Variants of a nanobody designed against a Vibrio acetyltransferase

The starting design was a 121-residue nanobody (VHH) modelled against strands, loops and a helix of the [ribosomal protein uS5]-alanine N-acetyltransferase from Vibrio. All structures and effects described here are computed predictions, plausible but untested by experiment.

Target sequence: MERLSTPQQVFEQDGDIILRTAEPTDGQLISDYFIANRAHLKQWEPRREDAFFSESGWTQRLIKLNELHRMGLGYYLIIIDSESGEMLGTVSFSNISRFPFHACNLGYSLGENAQGRGVMTRALKMAVNYMFNIQNIHRIMAGYMPRNQRSEAVLNRLGFKREGFAEDYLLIDGRWEDHNLTSLINPNWKES

Starting design: EVQLVESGGGLVQPGGSLRLSCAASGFTFSNFTMGWFRQAPGQEREFVAAINLSGSSTDYSDSAEGRFTISRDNAKNTVYLQMNSLKPEDTGVYFCARKFSMSRNQRGIVWGQGTQVTVSS

The two are predicted to dock like this:
Amino acid sequence: MERLSTPQQVFEQDGDIILRTAEPTDGQLISDYFIANRAHLKQWEPRREDAFFSESGWTQRLIKLNELHRMGLGYYLIIIDSESGEMLGTVSFSNISRFPFHACNLGYSLGENAQGRGVMTRALKMAVNYMFNIQNIHRIMAGYMPRNQRSEAVLNRLGFKREGFAEDYLLIDGRWEDHNLTSLINPNWKES
Amino acid sequence: EVQLVESGGGLVQPGGSLRLSCAASGFTFSNFTMGWFRQAPGQEREFVAAINLSGSSTDYSDSAEGRFTISRDNAKNTVYLQMNSLKPEDTGVYFCARKFSMSRNQRGIVWGQGTQVTVSS
Repeated sequence: MERLSTPQQVFEQDGDIILRTAEPTDGQLISDYFIANRAHLKQWEPRREDAFFSESGWTQRLIKLNELHRMGLGYYLIIIDSESGEMLGTVSFSNISRFPFHACNLGYSLGENAQGRGVMTRALKMAVNYMFNIQNIHRIMAGYMPRNQRSEAVLNRLGFKREGFAEDYLLIDGRWEDHNLTSLINPNWKES
Repeated sequence: EVQLVESGGGLVQPGGSLRLSCAASGFTFSNFTMGWFRQAPGQEREFVAAINLSGSSTDYSDSAEGRFTISRDNAKNTVYLQMNSLKPEDTGVYFCARKFSMSRNQRGIVWGQGTQVTVSS
């Protein structure tokens, strides 16, 4: 069938949460999430242009992200509460590189009202499974700011191992911030 | 309890029109993508139309494009399917669907009980 050449879309459920590939029609859902969580996420994320907080801006971004997904070059996923339909967070894989590296970078965010429910750990387990077992990625890399204890705990629970430290790694909220660098290795990577 | 109740089906001649309604309750209607699927006897349930949370974006099957219009009224918790230029091939049970995305797949869908549409001379 025609879908044999297209990377599989994500739709996974674990109890009260769903992890799925974002679509261009999600512009309002995603912009509303970032608007509602703007203050909560401010200290952990880069400063954003106004378009990042509008439906039309996200629709245009999602068209580009959806094309990257079709090409196997990036995956942008959203976490949804299965009962309320509310968006709880994001999971993204970027900088996807194949032979000889077979690696990518992981990013994620969680809304303020979704804290304390195990949401991110459950979502990342599903996302890592997709990347390791469907996309056959060997290495997932993630960085976190040393003071971000919640992010450190999530990555530790998932088995990410610290590999280094990057000075002035990302421009976050107007400041260059140091990051601890971690990775997770696919034990079942298959040479095709 | 999540409920989706379809109405507006019936018998109509080819070229005729019908308007289907789906009254939703038991969930926050405006947080969900809604859709319509249909099933002819002996066939698999197939996608007809979908509409996003606000109604700003829609998607239609090839057979529905140009003839059917999906719409929603979030104040009334209702989704509609206006069906024009009906053909015998449109005969089937039409199901309202609560969806998590505009994707045409059937994962995570909550279904209504369906309403019969019969197009026959």

Numbering is sequential along each chain rather than by an antibody scheme, and residues belong to the binder unless labelled as the target's. In CDR1, N31 and F32 rested on the loop bearing target S84 and G85. In CDR2, L53 met target L29 and S57 met target T25. CDR3 laid F100, S101 and R107 against the target's strands, while M102 and S103 made backbone hydrogen bonds to target E23. Each step edited the best design so far, termed the baseline, and was compared with it.

1. N31->S was combined with M102->F. N31 had hydrogen-bonded to the backbone of target S84 and touched target G85, while M102 lay against target T25 and bonded to target E23. Predicted affinity decreased, and the baseline was kept. The variant could not be placed reliably on the target, leaving no new contacts to explain the loss.

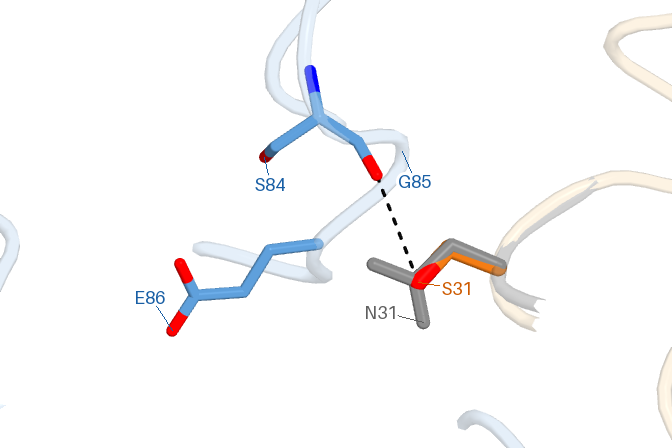
N31->S beside target S84, G85 and E86, with the old side chain gray, the new one orange and target residues blue, as in all close-ups. Throughout, dashed lines are the polar contacts of just the one model drawn; the discussion ignores those that don't recur across predictions.

2. F100->M and G108->H were made in CDR3. F100 had contacted target F11, I18, I80 and S82, with a backbone hydrogen bond to target R20; G108 only grazed target F11. The pair was predicted to be neutral and was not retained. M100 lost target I80 and S82, whereas H108 settled against target F11, Q13 and I18 and hydrogen-bonded to that glutamine. Gains at one position may have offset losses at the other.

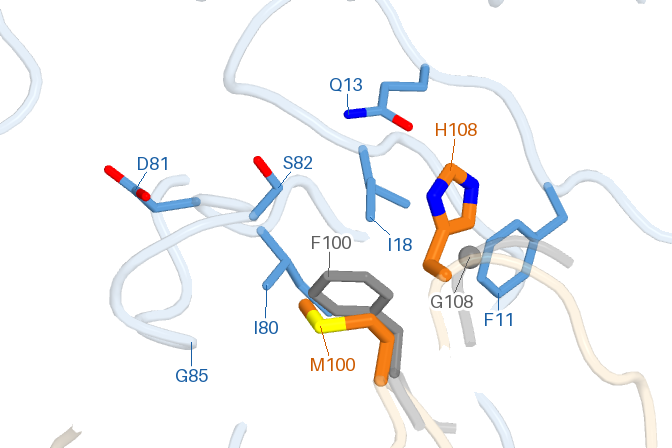
F100->M and G108->H with target F11, Q13, I18, I80 and S82.

3. M102->L alone replaced the methionine lying against target T25. The edit was predicted to be strongly deleterious and was discarded. No dependable binding geometry emerged. Since both residues are hydrophobic, the slender, flexible shape of methionine may suit this site better than branched leucine.

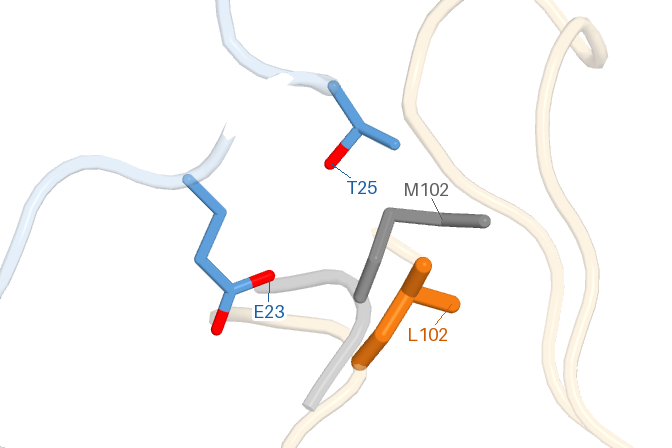
M102->L next to target E23 and T25.

4. F32->N put a small amide in place of the ring covering target S84 and G85. Predicted affinity fell sharply, so the baseline stood. The binder's placement became uncertain. Glycine leaves the backbone exposed to a flat ring, and asparagine probably could not cover that surface as well.

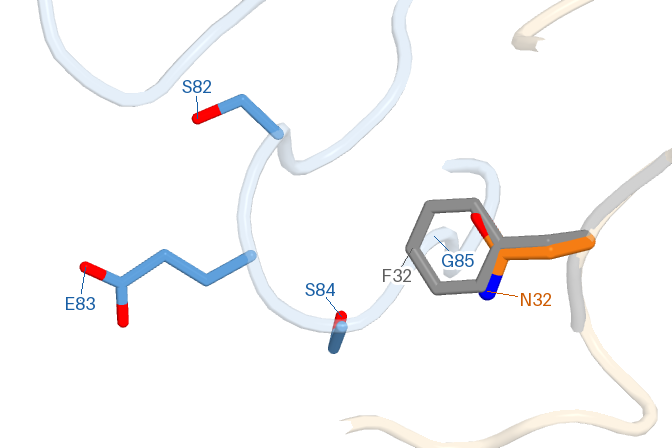
F32->N, laid onto the earlier design's pose, with target S82 through G85.

5. F100->L was paired with I109->A. F100 had occupied the hydrophobic patch of target F11, I18 and I80, whereas I109 had no persistent contact. Predicted affinity increased, and both edits entered the baseline. L100 kept target F11 and I18 and the backbone bond to target R20, but no longer reached target I80 or S82; A109 made no steady contact. The patch evidently tolerated a smaller aliphatic residue, but the contacts did not explain the gain, and neither edit could be credited alone.

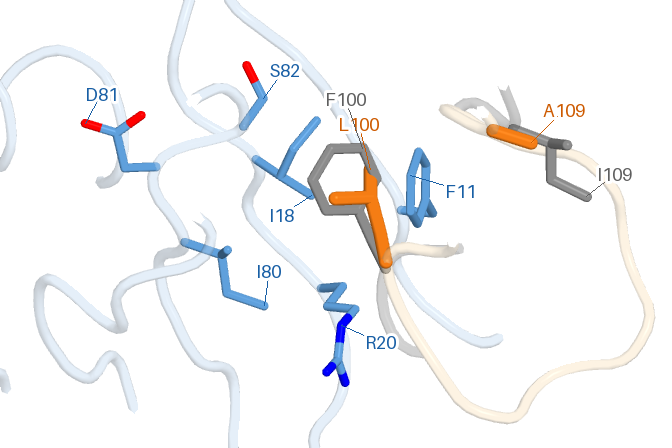
F100->L and I109->A with target F11, I18, R20, I80 and S82.

6. T33->Y in CDR1 and Q106->E in CDR3 altered residues that had not consistently touched the target. Together they were predicted to be strongly beneficial and were carried forward. Y33 hydrogen-bonded to target D26, E106 found no stable partner, and L100 lost contact with target F11. Tyrosine can carry a hydroxyl to a carboxylate beyond the reach of threonine, a plausible source of the gain, although a contribution from E106 was not excluded.

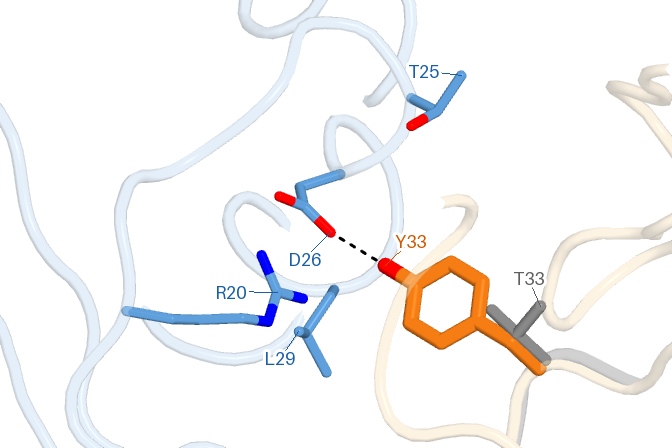
T33->Y among target R20, T25, D26 and L29.

7. S54->E changed a CDR2 serine that hydrogen-bonded to target Q28 through both backbone and side chain. Predicted affinity was essentially unchanged, and serine stayed. E54 leaned on target Q28 without those bonds and came near the like charge of target E55, which lost its hydrogen bond from S56. These polar contacts therefore seemed to contribute little, unless the new packing compensated.

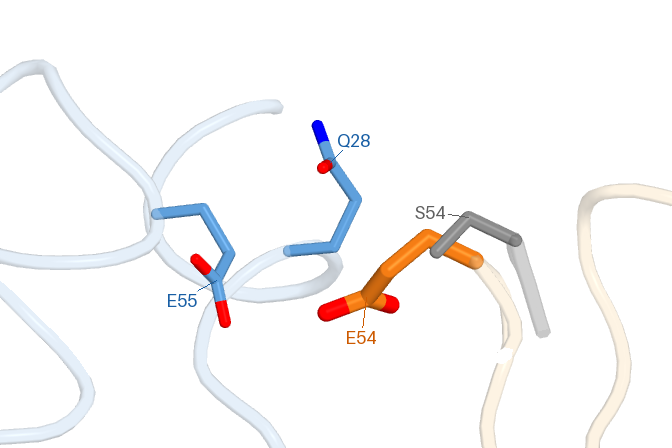
S54->E with target Q28 and E55.

8. N31->S and M102->F were applied to the baseline from step 6. Here N31 still engaged target S84 and G85, and M102 contacted only target T25. A large decrease in predicted affinity followed, and neither edit was kept. S31 remained against target G85 but lost the backbone bond to target S84, while F102 retained target T25. Serine was perhaps too short to make the bond, though the bulk of F102 could also have mattered.

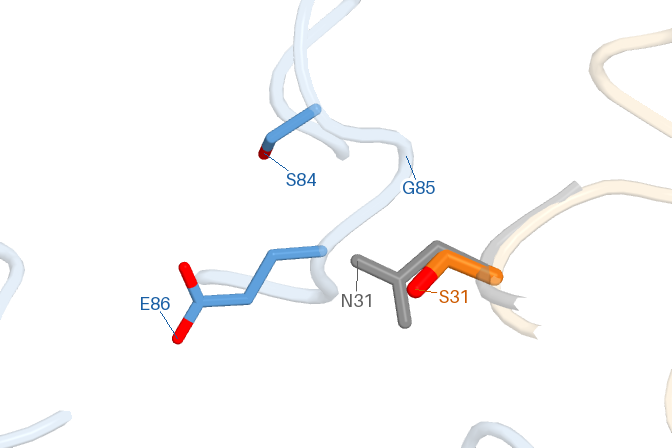
N31->S at the loop containing target S84, G85 and E86.

9. N31->Q and F32->L changed both CDR1 residues seated on target S84 and G85. This combination was predicted to be strongly deleterious and was set aside. Q31 merely brushed target L29 and G85, and L32 held only target G85. Elsewhere, R98 gained a hydrogen bond to the backbone of target E83, but S54 lost its bond to target Q28 and L100 lost a contact it had by then made with target S82. A longer amide and a nonaromatic neighbour probably fitted the loop less closely.

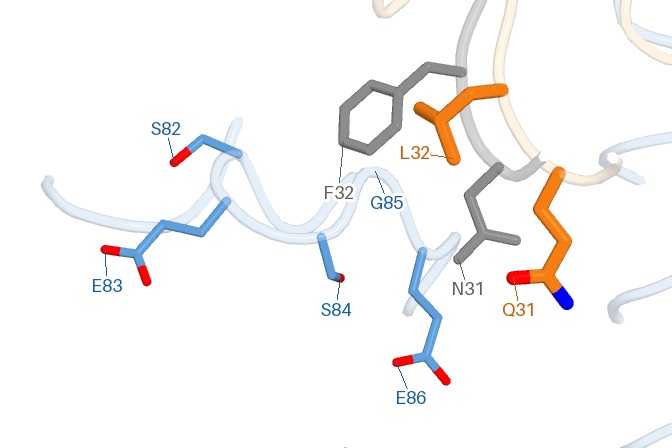
N31->Q and F32->L alongside target S82 through E86.

10. N52->V replaced a CDR2 asparagine that was only marginally in contact with target E55. The edit was predicted to be beneficial, and the variant became the baseline. V52 sat against target T25, while the hydrogen bonds from S54 to target Q28 and from S56 to target E55 disappeared. Nonpolar contact with the threonine apparently outweighed those bonds, consistent with their dispensability in step 7.

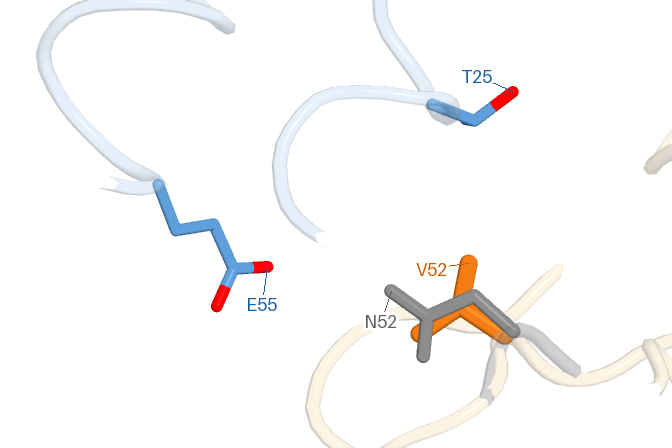
N52->V with target T25 and E55.

11. F32->Q exchanged the ring over target S84 and G85 for a flexible amide. Predicted affinity decreased, and phenylalanine was retained. Q32 touched target G85 and hydrogen-bonded to its backbone; T28 and N31 gained bonds to target E86, and R98 to the backbone of target E83. However, N31 lost its hold on target S84 and G85, and L100 left target S82. The added polar contacts seemingly could not replace the original fit.

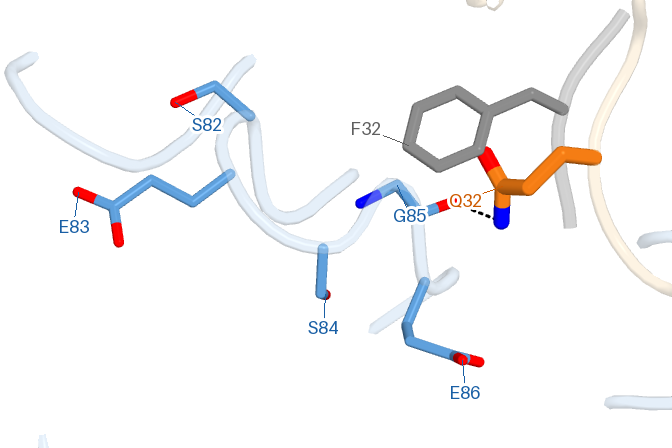
F32->Q beside target S82 through E86.

12. N31->S and M102->F were next made with V52 present, N31 again engaging target S84 and G85 and M102 target T25. The pair was predicted to be strongly deleterious, leaving the baseline unchanged. As in step 8, contact with target G85 and T25 survived but the bond to target S84 did not, suggesting the same weakness.

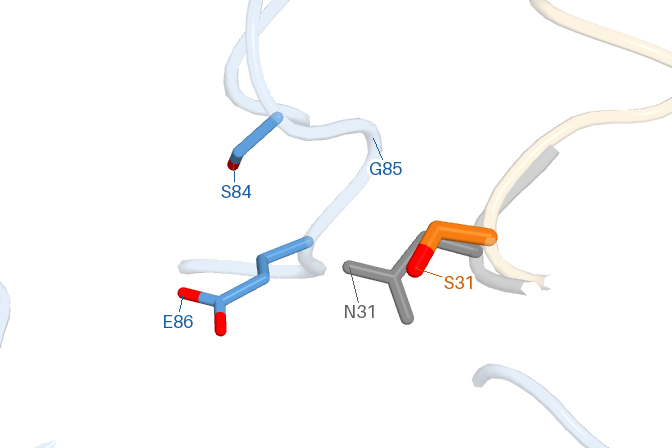
N31->S near target S84, G85 and E86.

13. N31->Y enlarged the residue bonded to target S84, and M102->S shortened the one resting on target T25. Predicted affinity dropped steeply, and both edits were dropped with it. The model gave no trustworthy arrangement of the complex. Crowding by tyrosine and lost nonpolar contact at position 102 were both possible causes.

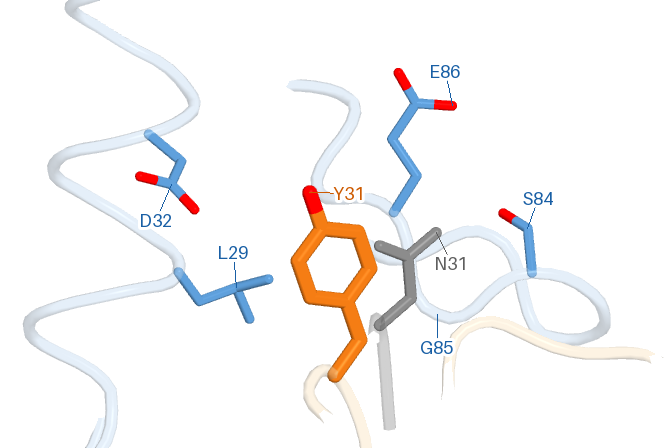
N31->Y with target L29, D32, S84, G85 and E86.

14. V52->N and L53->Q placed amides where aliphatic side chains had met target T25 and Q28, respectively. The result was a large decrease in predicted affinity, and the baseline held. N52 hydrogen-bonded to the backbone of target T25, and Y33 gained contacts with target T25 and D26, but Q53 only skimmed target T25, D26, Q28 and L29. Hydrogen bonds again appeared a poor substitute for nonpolar packing. Step 10 implicated the loss of valine, and Q53 may have added to the cost.

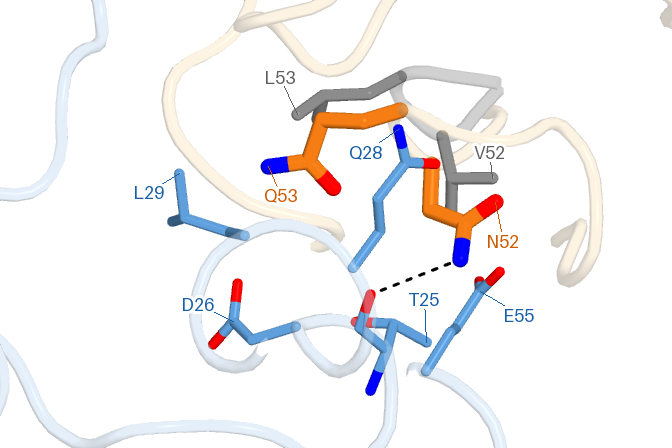
V52->N and L53->Q among target T25, D26, Q28, L29 and E55.

15. L53->S and M102->F altered the residues lying against target Q28 and T25, respectively. They were predicted to be deleterious and were not adopted. S53 had no lasting contact, although S54 regained a bond to target Q28; F102 kept target T25 and made a backbone bond to target E23. Lost leucine packing may have contributed, but so might F102, which appeared only in variants of lower predicted affinity.

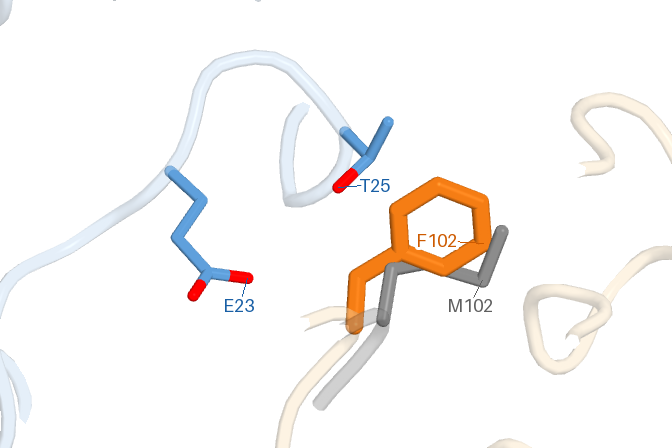
M102->F beside target E23 and T25.

16. Y33->T removed the tyrosine bonded to target D26, and L53->Y enlarged the residue against target Q28. Predicted affinity decreased greatly, and the baseline was retained. The variant had no well-defined position on the target. Losing the tyrosine's hydrogen bond would fit step 6, but a poorly accommodated ring at position 53 was also possible.

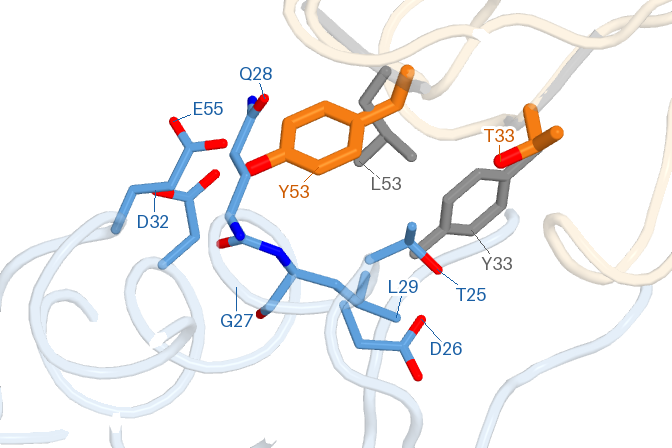
Y33->T and L53->Y, laid onto the earlier design's pose, with target T25, D26, Q28 and L29.

The best design was that of step 10, carrying T33->Y, N52->V, F100->L, Q106->E and I109->A. Its predicted affinity was far higher than that of the starting design, and its interface was modelled with confidence.

Final design: EVQLVESGGGLVQPGGSLRLSCAASGFTFSNFYMGWFRQAPGQEREFVAAIVLSGSSTDYSDSAEGRFTISRDNAKNTVYLQMNSLKPEDTGVYFCARKLSMSRNERGAVWGQGTQVTVSS

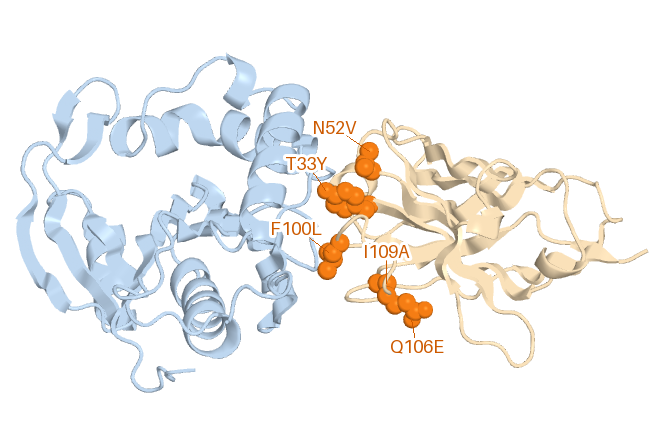
The whole final complex, with the target pale blue, the binder pale orange and side chains that differ from the start as orange spheres.

Against this target, the predictions favored a close CDR1 fit to target S84 and G85, with asparagine at position 31 bonding to the backbone and phenylalanine at 32 covering the loop. Around target T25, D26 and Q28, they favored a long hydrogen-bond donor, Y33, together with nonpolar side chains: valine at 52, leucine at 53 and methionine at 102. CDR3 completed the interface, with L100 on target I18 and S82 and backbone-bonded to target R20, S101 against target R20, R107 against target F11, and R98 bonded to the backbone of target S82. Single edits supported the preferences at 32, 52 and 102, whereas those at 31, 33, 53 and 100 rested on paired edits. The predictions disfavored amides at 32, leucine at 102, and combinations that resized N31 or replaced L53 or M102. More generally, they argued against giving up close nonpolar packing in exchange for additional hydrogen bonds.